Sequential substitutions in a 70-residue minibinder against a DUF5625 domain-containing protein

The target is a DUF5625 domain-containing protein from Morganellaceae; the chain used may be one domain of it.

Target sequence: MSHSGQSVEFNFELSKRKAGDYQFALLLDKGNDYEEMKRRLDLFGDINKDGIVTPISLQIVKDGTIFFDEKINAGGLGWGQSFDYEGRRINMAVRNIKILELPPGRYSAVITTLENVPAFNGIESFVELTYFNPKI

Starting design, the first incumbent: MTFKFDDDDDDLIVVLNYDDDGNTEIIFIFDDDDDDDDDLVTITALSNAKLVGESADPDTGSFTVAFLLN

Structures and binding effects alike are computed here, not measured.

1. The first design carries V41Q, T64H and L69Y. In the incumbent, V41 on binder strand 3 packs against target K18. T64 and L69 lie on binder strand 5: T64 hydrogen-bonds with target E128 and T130 and the backbone of L129, while L69 pairs through its backbone with S125 and packs among M1, Q6, S7, V8, S125 and F126. The combination is strongly disfavored by the calculation, and the incumbent stays. The model no longer settles on a confident placement, so there are no new contacts to read. One plausible contributor is L69Y, which puts a bulkier, partly polar ring where leucine was closely surrounded, but the three substitutions are not separated.

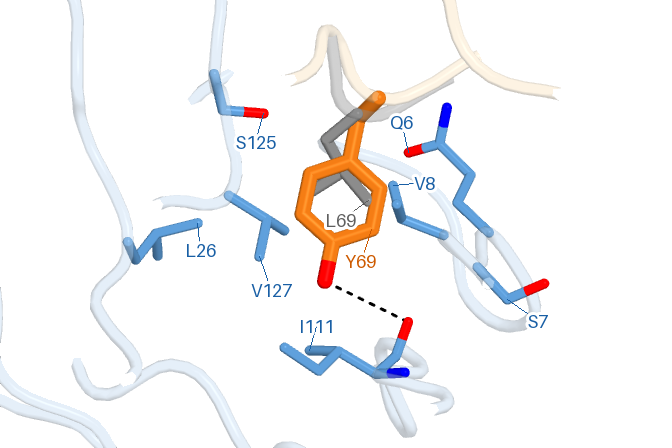
L69Y, with the old side chain in gray, the new one in orange and target residues, including Q6, S7, V8 and S125, in blue. These views use one predicted model apiece and draw its polar contacts as dashes; a bond that most other predictions lack is treated as absent in the text.

2. The next design combines F30E, D39S and T44S. F30, on strand 2, packs on target K18; D39, in a loop, forms a salt bridge with target R17; T44, on strand 3, pairs backbone to backbone with target N11. This design ranks lower than the incumbent, which is kept. E30 gains a salt bridge with K18, S39 still touches R17 but without a charge pair, and S44 keeps its backbone pairing. Elsewhere, L40 gains backbone bonds with target S15 while L46 loses its own with E9. Losing the negative charge opposite R17 may contribute, though the new charge pair at K18 makes the balance uncertain.

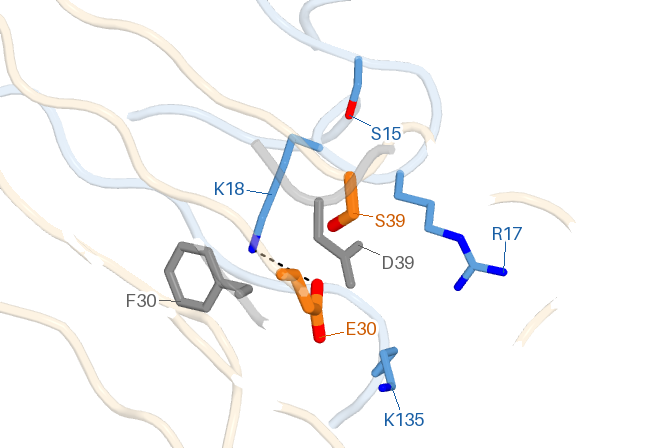
D39S and F30E, shown with target residues S15, R17, K18 and K135.

3. V41L and I43M alter two hydrophobic residues of strand 3. V41 packs on target K18, and I43 on target F12. By the model, the pair is less likely to bind, and neither substitution is carried forward. L41 gives up the contact with K18 for slight ones with E13 and L14, whereas M43 reaches both F10 and F12. Since position 43 gains contact, the weaker fit at 41 is the likelier cause, but this remains an inference.

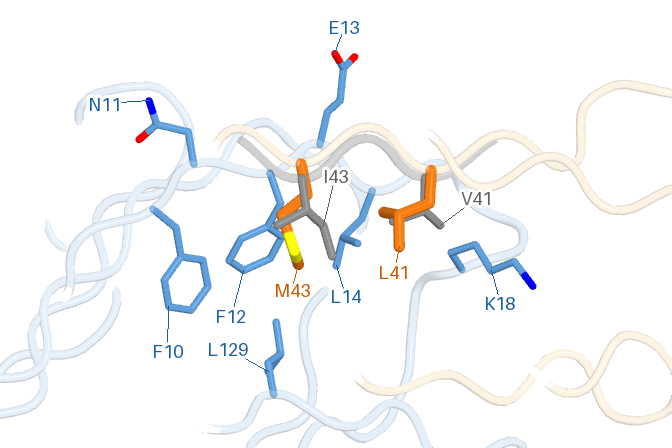
I43M and V41L, shown with target residues including F10, F12, E13, L14 and K18.

4. T42W, K50Y and T60H are tried together. T42 pairs with target E13 through its backbone on strand 3. K50, in a loop, packs on target Y85 and forms a salt bridge with E86. T60, in another loop, makes a backbone hydrogen bond to N133. The result is a poorer predicted binder, and the incumbent remains. W42 keeps the backbone pairing; Y50 packs on F83, Y85 and F126 but cannot replace the charge pair; H60 swaps the N133 bond for contacts with E128 and T130. Nearby, G61 loses its bond to K18 and S62 its bond to Y131. With contacts both gained and lost, the list does not clearly explain the ranking.

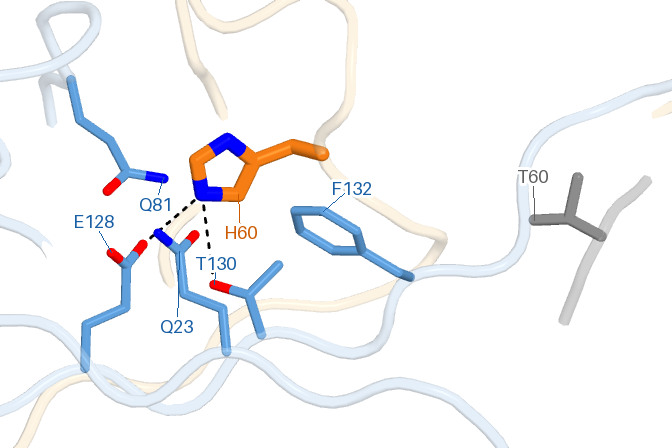
T60H, with the old binder laid onto the new pose, near target residues Q23, Q81, E128, T130 and F132.

5. This design has T44I, E54Q and T64N. T44 contributes a backbone pairing with target N11, E54 on strand 4 only grazes F83, and T64 bonds with E128, T130 and the backbone of L129. The set is predicted to be neutral, and the incumbent is retained. I44 makes only light contact with F10 and N11, Q54 makes none that lasts, and N64 still packs on E128 and T130 without the earlier hydrogen bonds. Asparagine is another small polar residue, which may be why position 64 tolerates it beside E128 and T130.

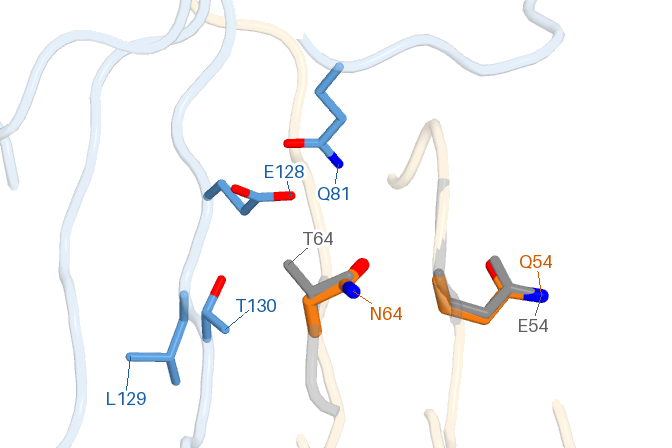
T64N and E54Q, shown with target residues Q81, E128, L129 and T130.

6. F67I and N70H fall near the end of strand 5. F67 packs on target V8 and F10 and pairs through its backbone with V127; N70 lightly touches Q6 and S7. Together they are predicted to be deleterious, so F67 and N70 stay. I67 keeps every listed contact of F67, while H70 shifts to slight contact with M1, Q6 and S125. Isoleucine is smaller and not aromatic, so it may cover F10 less well, but the role of N70H is unresolved.

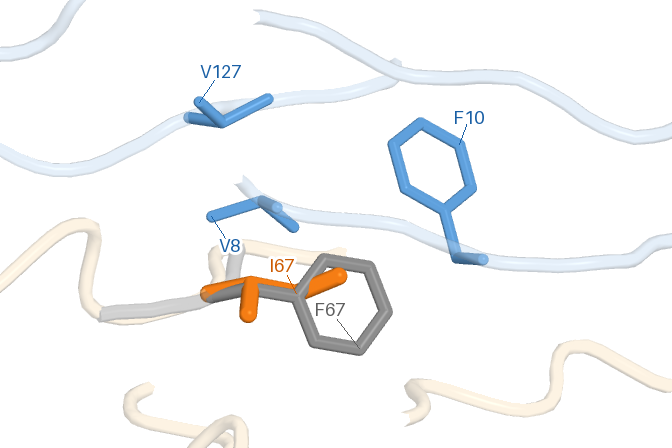
F67I, shown with target residues V8, F10 and V127.

7. T42I, A66I and F67W come next. T42 offers target E13 its backbone, A66 on strand 5 packs on F83, and F67 packs on V8 and F10 while pairing with V127. This design is favored by the calculation, and all three substitutions enter the incumbent. I42 keeps the backbone pairing. I66 now packs on L27, F83, F126 and E128, and W67 adds V127 and L129 to its earlier contacts. The larger hydrophobic side chains at 66 and 67 probably cover more of the target's nonpolar surface, though no single substitution can be credited.

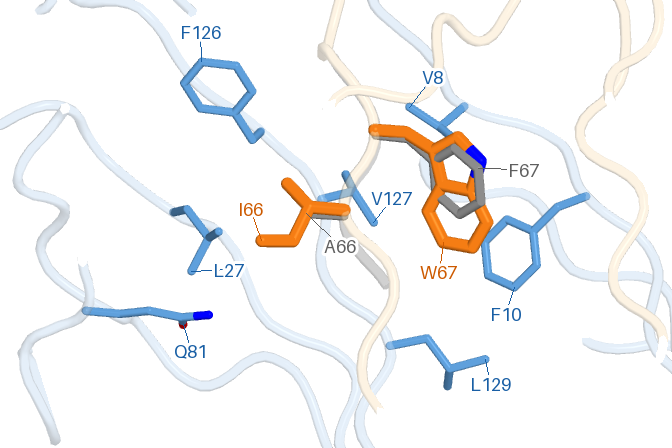
F67W and A66I, shown with target residues including V8, F10, L27, F126 and L129.

8. L40A, V52A and V65K are introduced into the updated incumbent. L40 on strand 3 touches target S15 lightly; V52 on strand 4 packs on F83, Y85 and F126; V65 on strand 5 pairs with L129 through its backbone. The design ranks far lower, and none of the three is adopted. No confident placement survives, so individual effects cannot be read. Trimming V52 beside three target aromatics may cost hydrophobic contact, while V65K adds a charge in place of a nonpolar side chain.

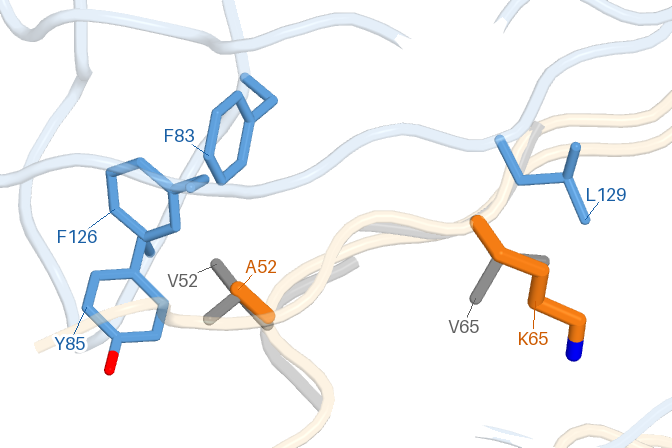
V52A and V65K, shown with target residues F83, Y85, F126 and L129.

9. N48G, T64S and W67F are combined. N48, in a loop, hydrogen-bonds with target S7; T64 bonds with E128, T130 and the backbone of L129; W67 packs on V8, F10, V127 and L129. The model sees little difference from the incumbent, which is left unchanged. G48 has no steady contact, S64 still packs on E128 and T130, and F67 retains V8, F10 and its backbone pairing. L46 gains contact with F10 and N11, while K50 loses Y85 and E86. Phenylalanine preserves the aromatic character of position 67, which may help explain the small effect.

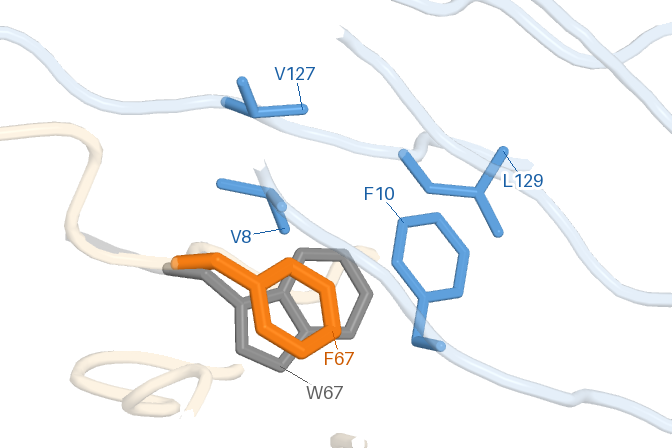
W67F, shown with target residues V8, F10, V127 and L129.

10. Here the substitutions are D37S, S62K and V65A. D37, in a loop, lightly touches target R17; S62 hydrogen-bonds to the backbones of Y131 and N133; V65 contributes its backbone pairing with L129. This is a much poorer predicted binder, and the incumbent holds. Again the model gives no dependable placement. V65 has now been changed in two designs that lose their pose, once to lysine and once to alanine; a nonpolar side chain of valine's size may matter there, but other substitutions were present both times.

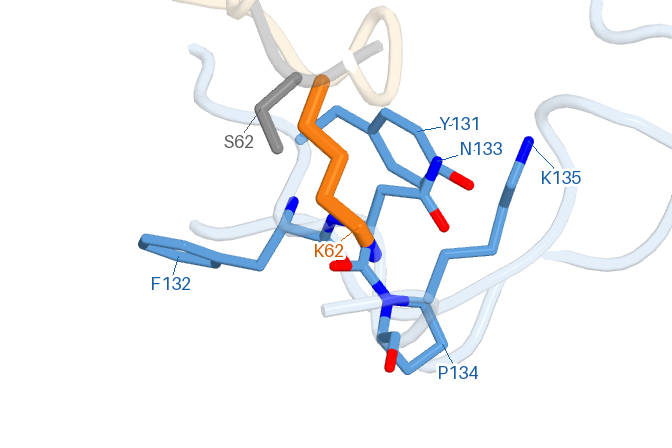
S62K, with the variant laid onto the earlier design's pose near target residues including Y131, F132 and N133.

11. I43H, L69V and N70S affect strands 3 and 5. I43 packs on target F12, L69 packs on M1, Q6, S7, S125 and F126, and N70 pairs with S7 through its backbone. The calculation strongly disfavors this design, and the incumbent persists. With no confident pose to inspect, the cause is uncertain. Histidine is more polar than isoleucine and valine is shorter than leucine, so both changes could weaken nonpolar contact.

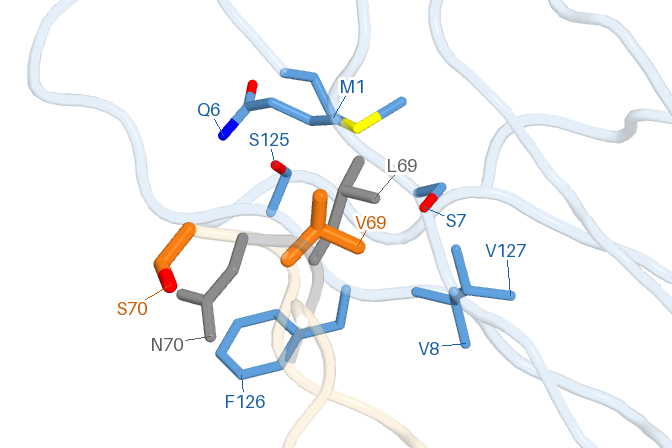
L69V and N70S, shown with target residues including M1, Q6, S7, S125 and F126.

12. D34Y, V41Y and I66K are tested together. D34 is a loop residue without steady target contact; V41 packs on target K18; I66 packs on L27, F83, F126 and E128. The design is less likely to bind, by the model, and I66 is kept along with the rest of the incumbent. Y34 remains free of contact, and Y41 moves to K16. K66 gains a salt bridge with E128 and a hydrogen bond with Q81 but loses F126. In the surroundings, D39 no longer packs on R17. A charged group among L27 and F83 may cost more than its new polar contacts return.

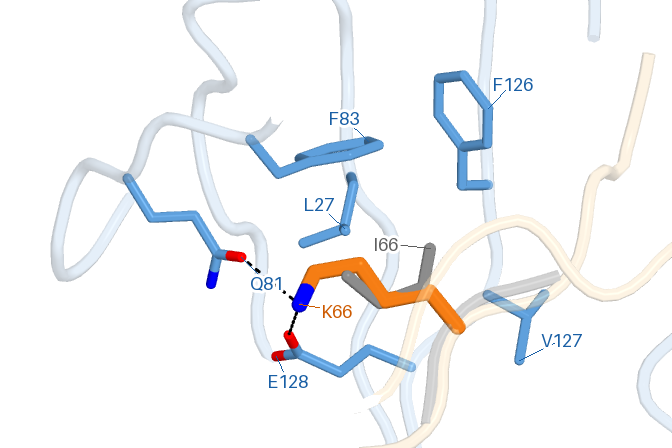
I66K, shown with target residues including L27, Q81, F83, F126 and E128.

13. L46K, A49S and T64S form the next set. L46, in a loop, packs on target E9 and pairs with its backbone; neighboring A49 only brushes V8 and E9; T64 bonds with E128, T130 and the backbone of L129. The combination is predicted to be beneficial, and K46, S49 and S64 are carried forward. K46 has only slight contact with E9, S49 hydrogen-bonds to the E9 backbone, and S64 packs on E128 and T130. D32 also gains a salt bridge with R17, while N48 loses its bond to S7. The new polar contact from S49 may help, but the substitutions are not isolated.

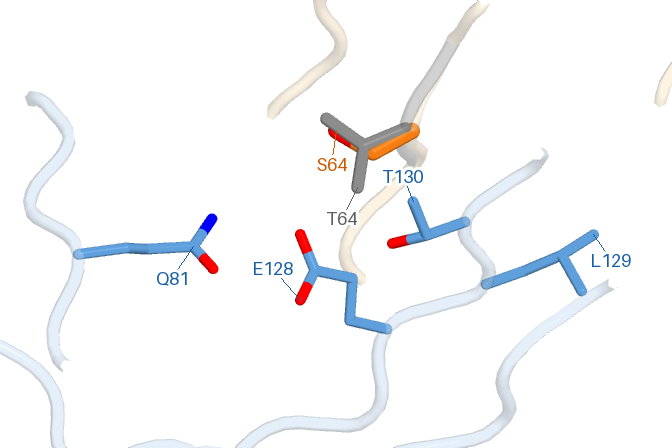
T64S, shown with target residues Q81, E128, L129 and T130.

14. D37R, K46R and L68E follow. D37 now forms a salt bridge with target R17, K46 lightly touches E9, and L68 on strand 5 packs on F126. Predicted binding is essentially unchanged, so the incumbent is not replaced. R37 places like charge close to R17, and R46 behaves much as K46 did. E68 hydrogen-bonds with Y85 and still packs on F126, but sits near the like charge of E124. These favorable and unfavorable contacts may roughly cancel.

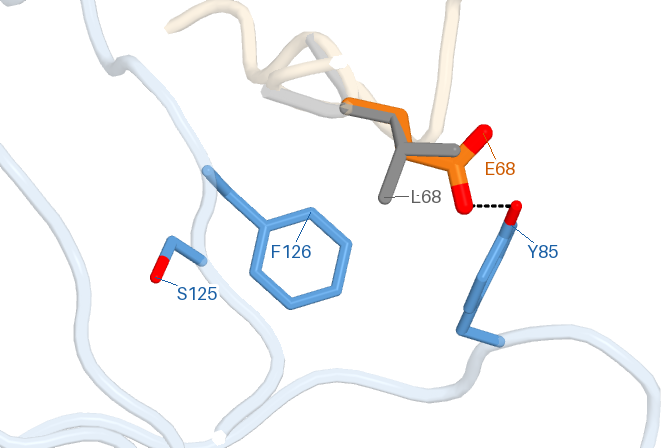
L68E, shown with target residues Y85, S125 and F126.

15. D38H, V41D and F63K are placed in the same incumbent. D38 is a loop residue with no steady contact, V41 packs on target K18, and F63 on strand 5 packs on Y22 and Y131 while pairing with Y131 through its backbone. The design ranks far below the incumbent, which stays in place. The predicted pose loses confidence. Replacing an aromatic ring with a charged chain beside Y22 and Y131 is a plausible cause, though not an isolated one.

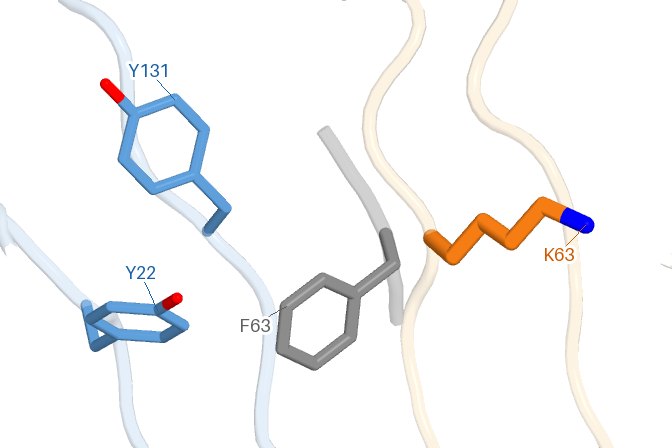
F63K, shown with target residues Y22 and Y131.

16. G61K and S62E change neighboring residues on strand 5. G61 makes a backbone hydrogen bond to target K18, and S62 hydrogen-bonds to the backbones of Y131 and N133. The pair ranks higher than the incumbent, and both substitutions are adopted. K61 has only slight contact with K18, Y131 and N133. E62 keeps a bond to the N133 backbone and packs on Y131, F132 and N133. The longer side chain at 62 may provide the added contact, but the contribution of K61 is unclear.

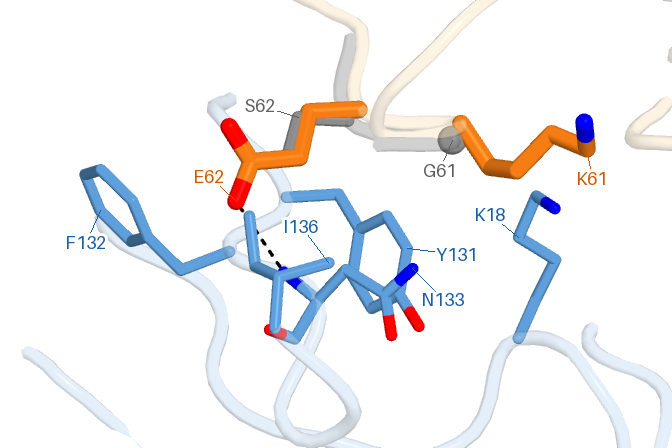
S62E and G61K, shown with target residues K18, Y131, F132, N133 and I136.

The last incumbent is the best design overall, and the calculation ranks it far above the starting one. It carries T42I, L46K, A49S, G61K, S62E, T64S, A66I and F67W.

Final design: MTFKFDDDDDDLIVVLNYDDDGNTEIIFIFDDDDDDDDDLVIITAKSNSKLVGESADPDTKEFSVIWLLN

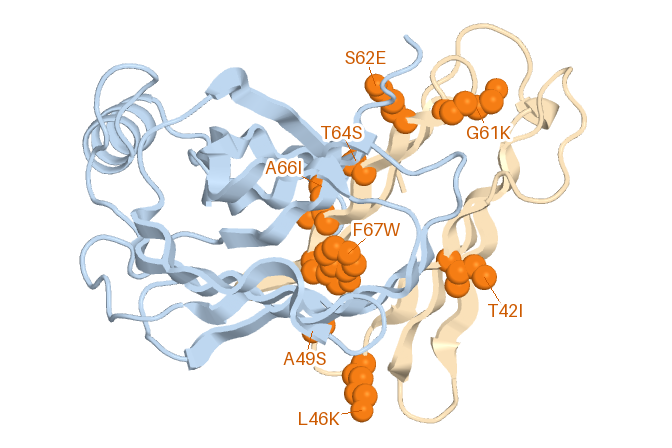
The whole final complex, with the target in pale blue, the binder in pale orange and side chains that differ from the start as orange spheres.

What the predictions favor is a binder whose strand 5 carries much of the interface, supported by strand 3. Along strand 5, position 67 favors an aromatic residue: tryptophan and phenylalanine rank alike in the designs that compare them, while isoleucine appears in a poorer one. Position 66 favors a large nonpolar residue near L27, F83 and F126, and lysine there accompanies a loss despite its salt bridge. Leucine at 69, phenylalanine at 63 and valine at 65 are best left alone, since every design that changes them loses its confident pose, always alongside other substitutions. Position 64 accepts small polar residues beside E128 and T130, and glutamate suits 62 in the final design.

On strand 3, the predictions favor keeping V41 near K18 and I43 against F10 and F12; no replacement tried at either position belongs to an improved design. In the loops, serine at 49 can reach the E9 backbone, and aspartate at 39 offers a negative charge to R17 and K18. The main things to avoid are charge in the nonpolar patches and lost bulk beside the target's aromatics. Most substitutions were tested in groups, so these remain preferences to test one at a time, not settled rules.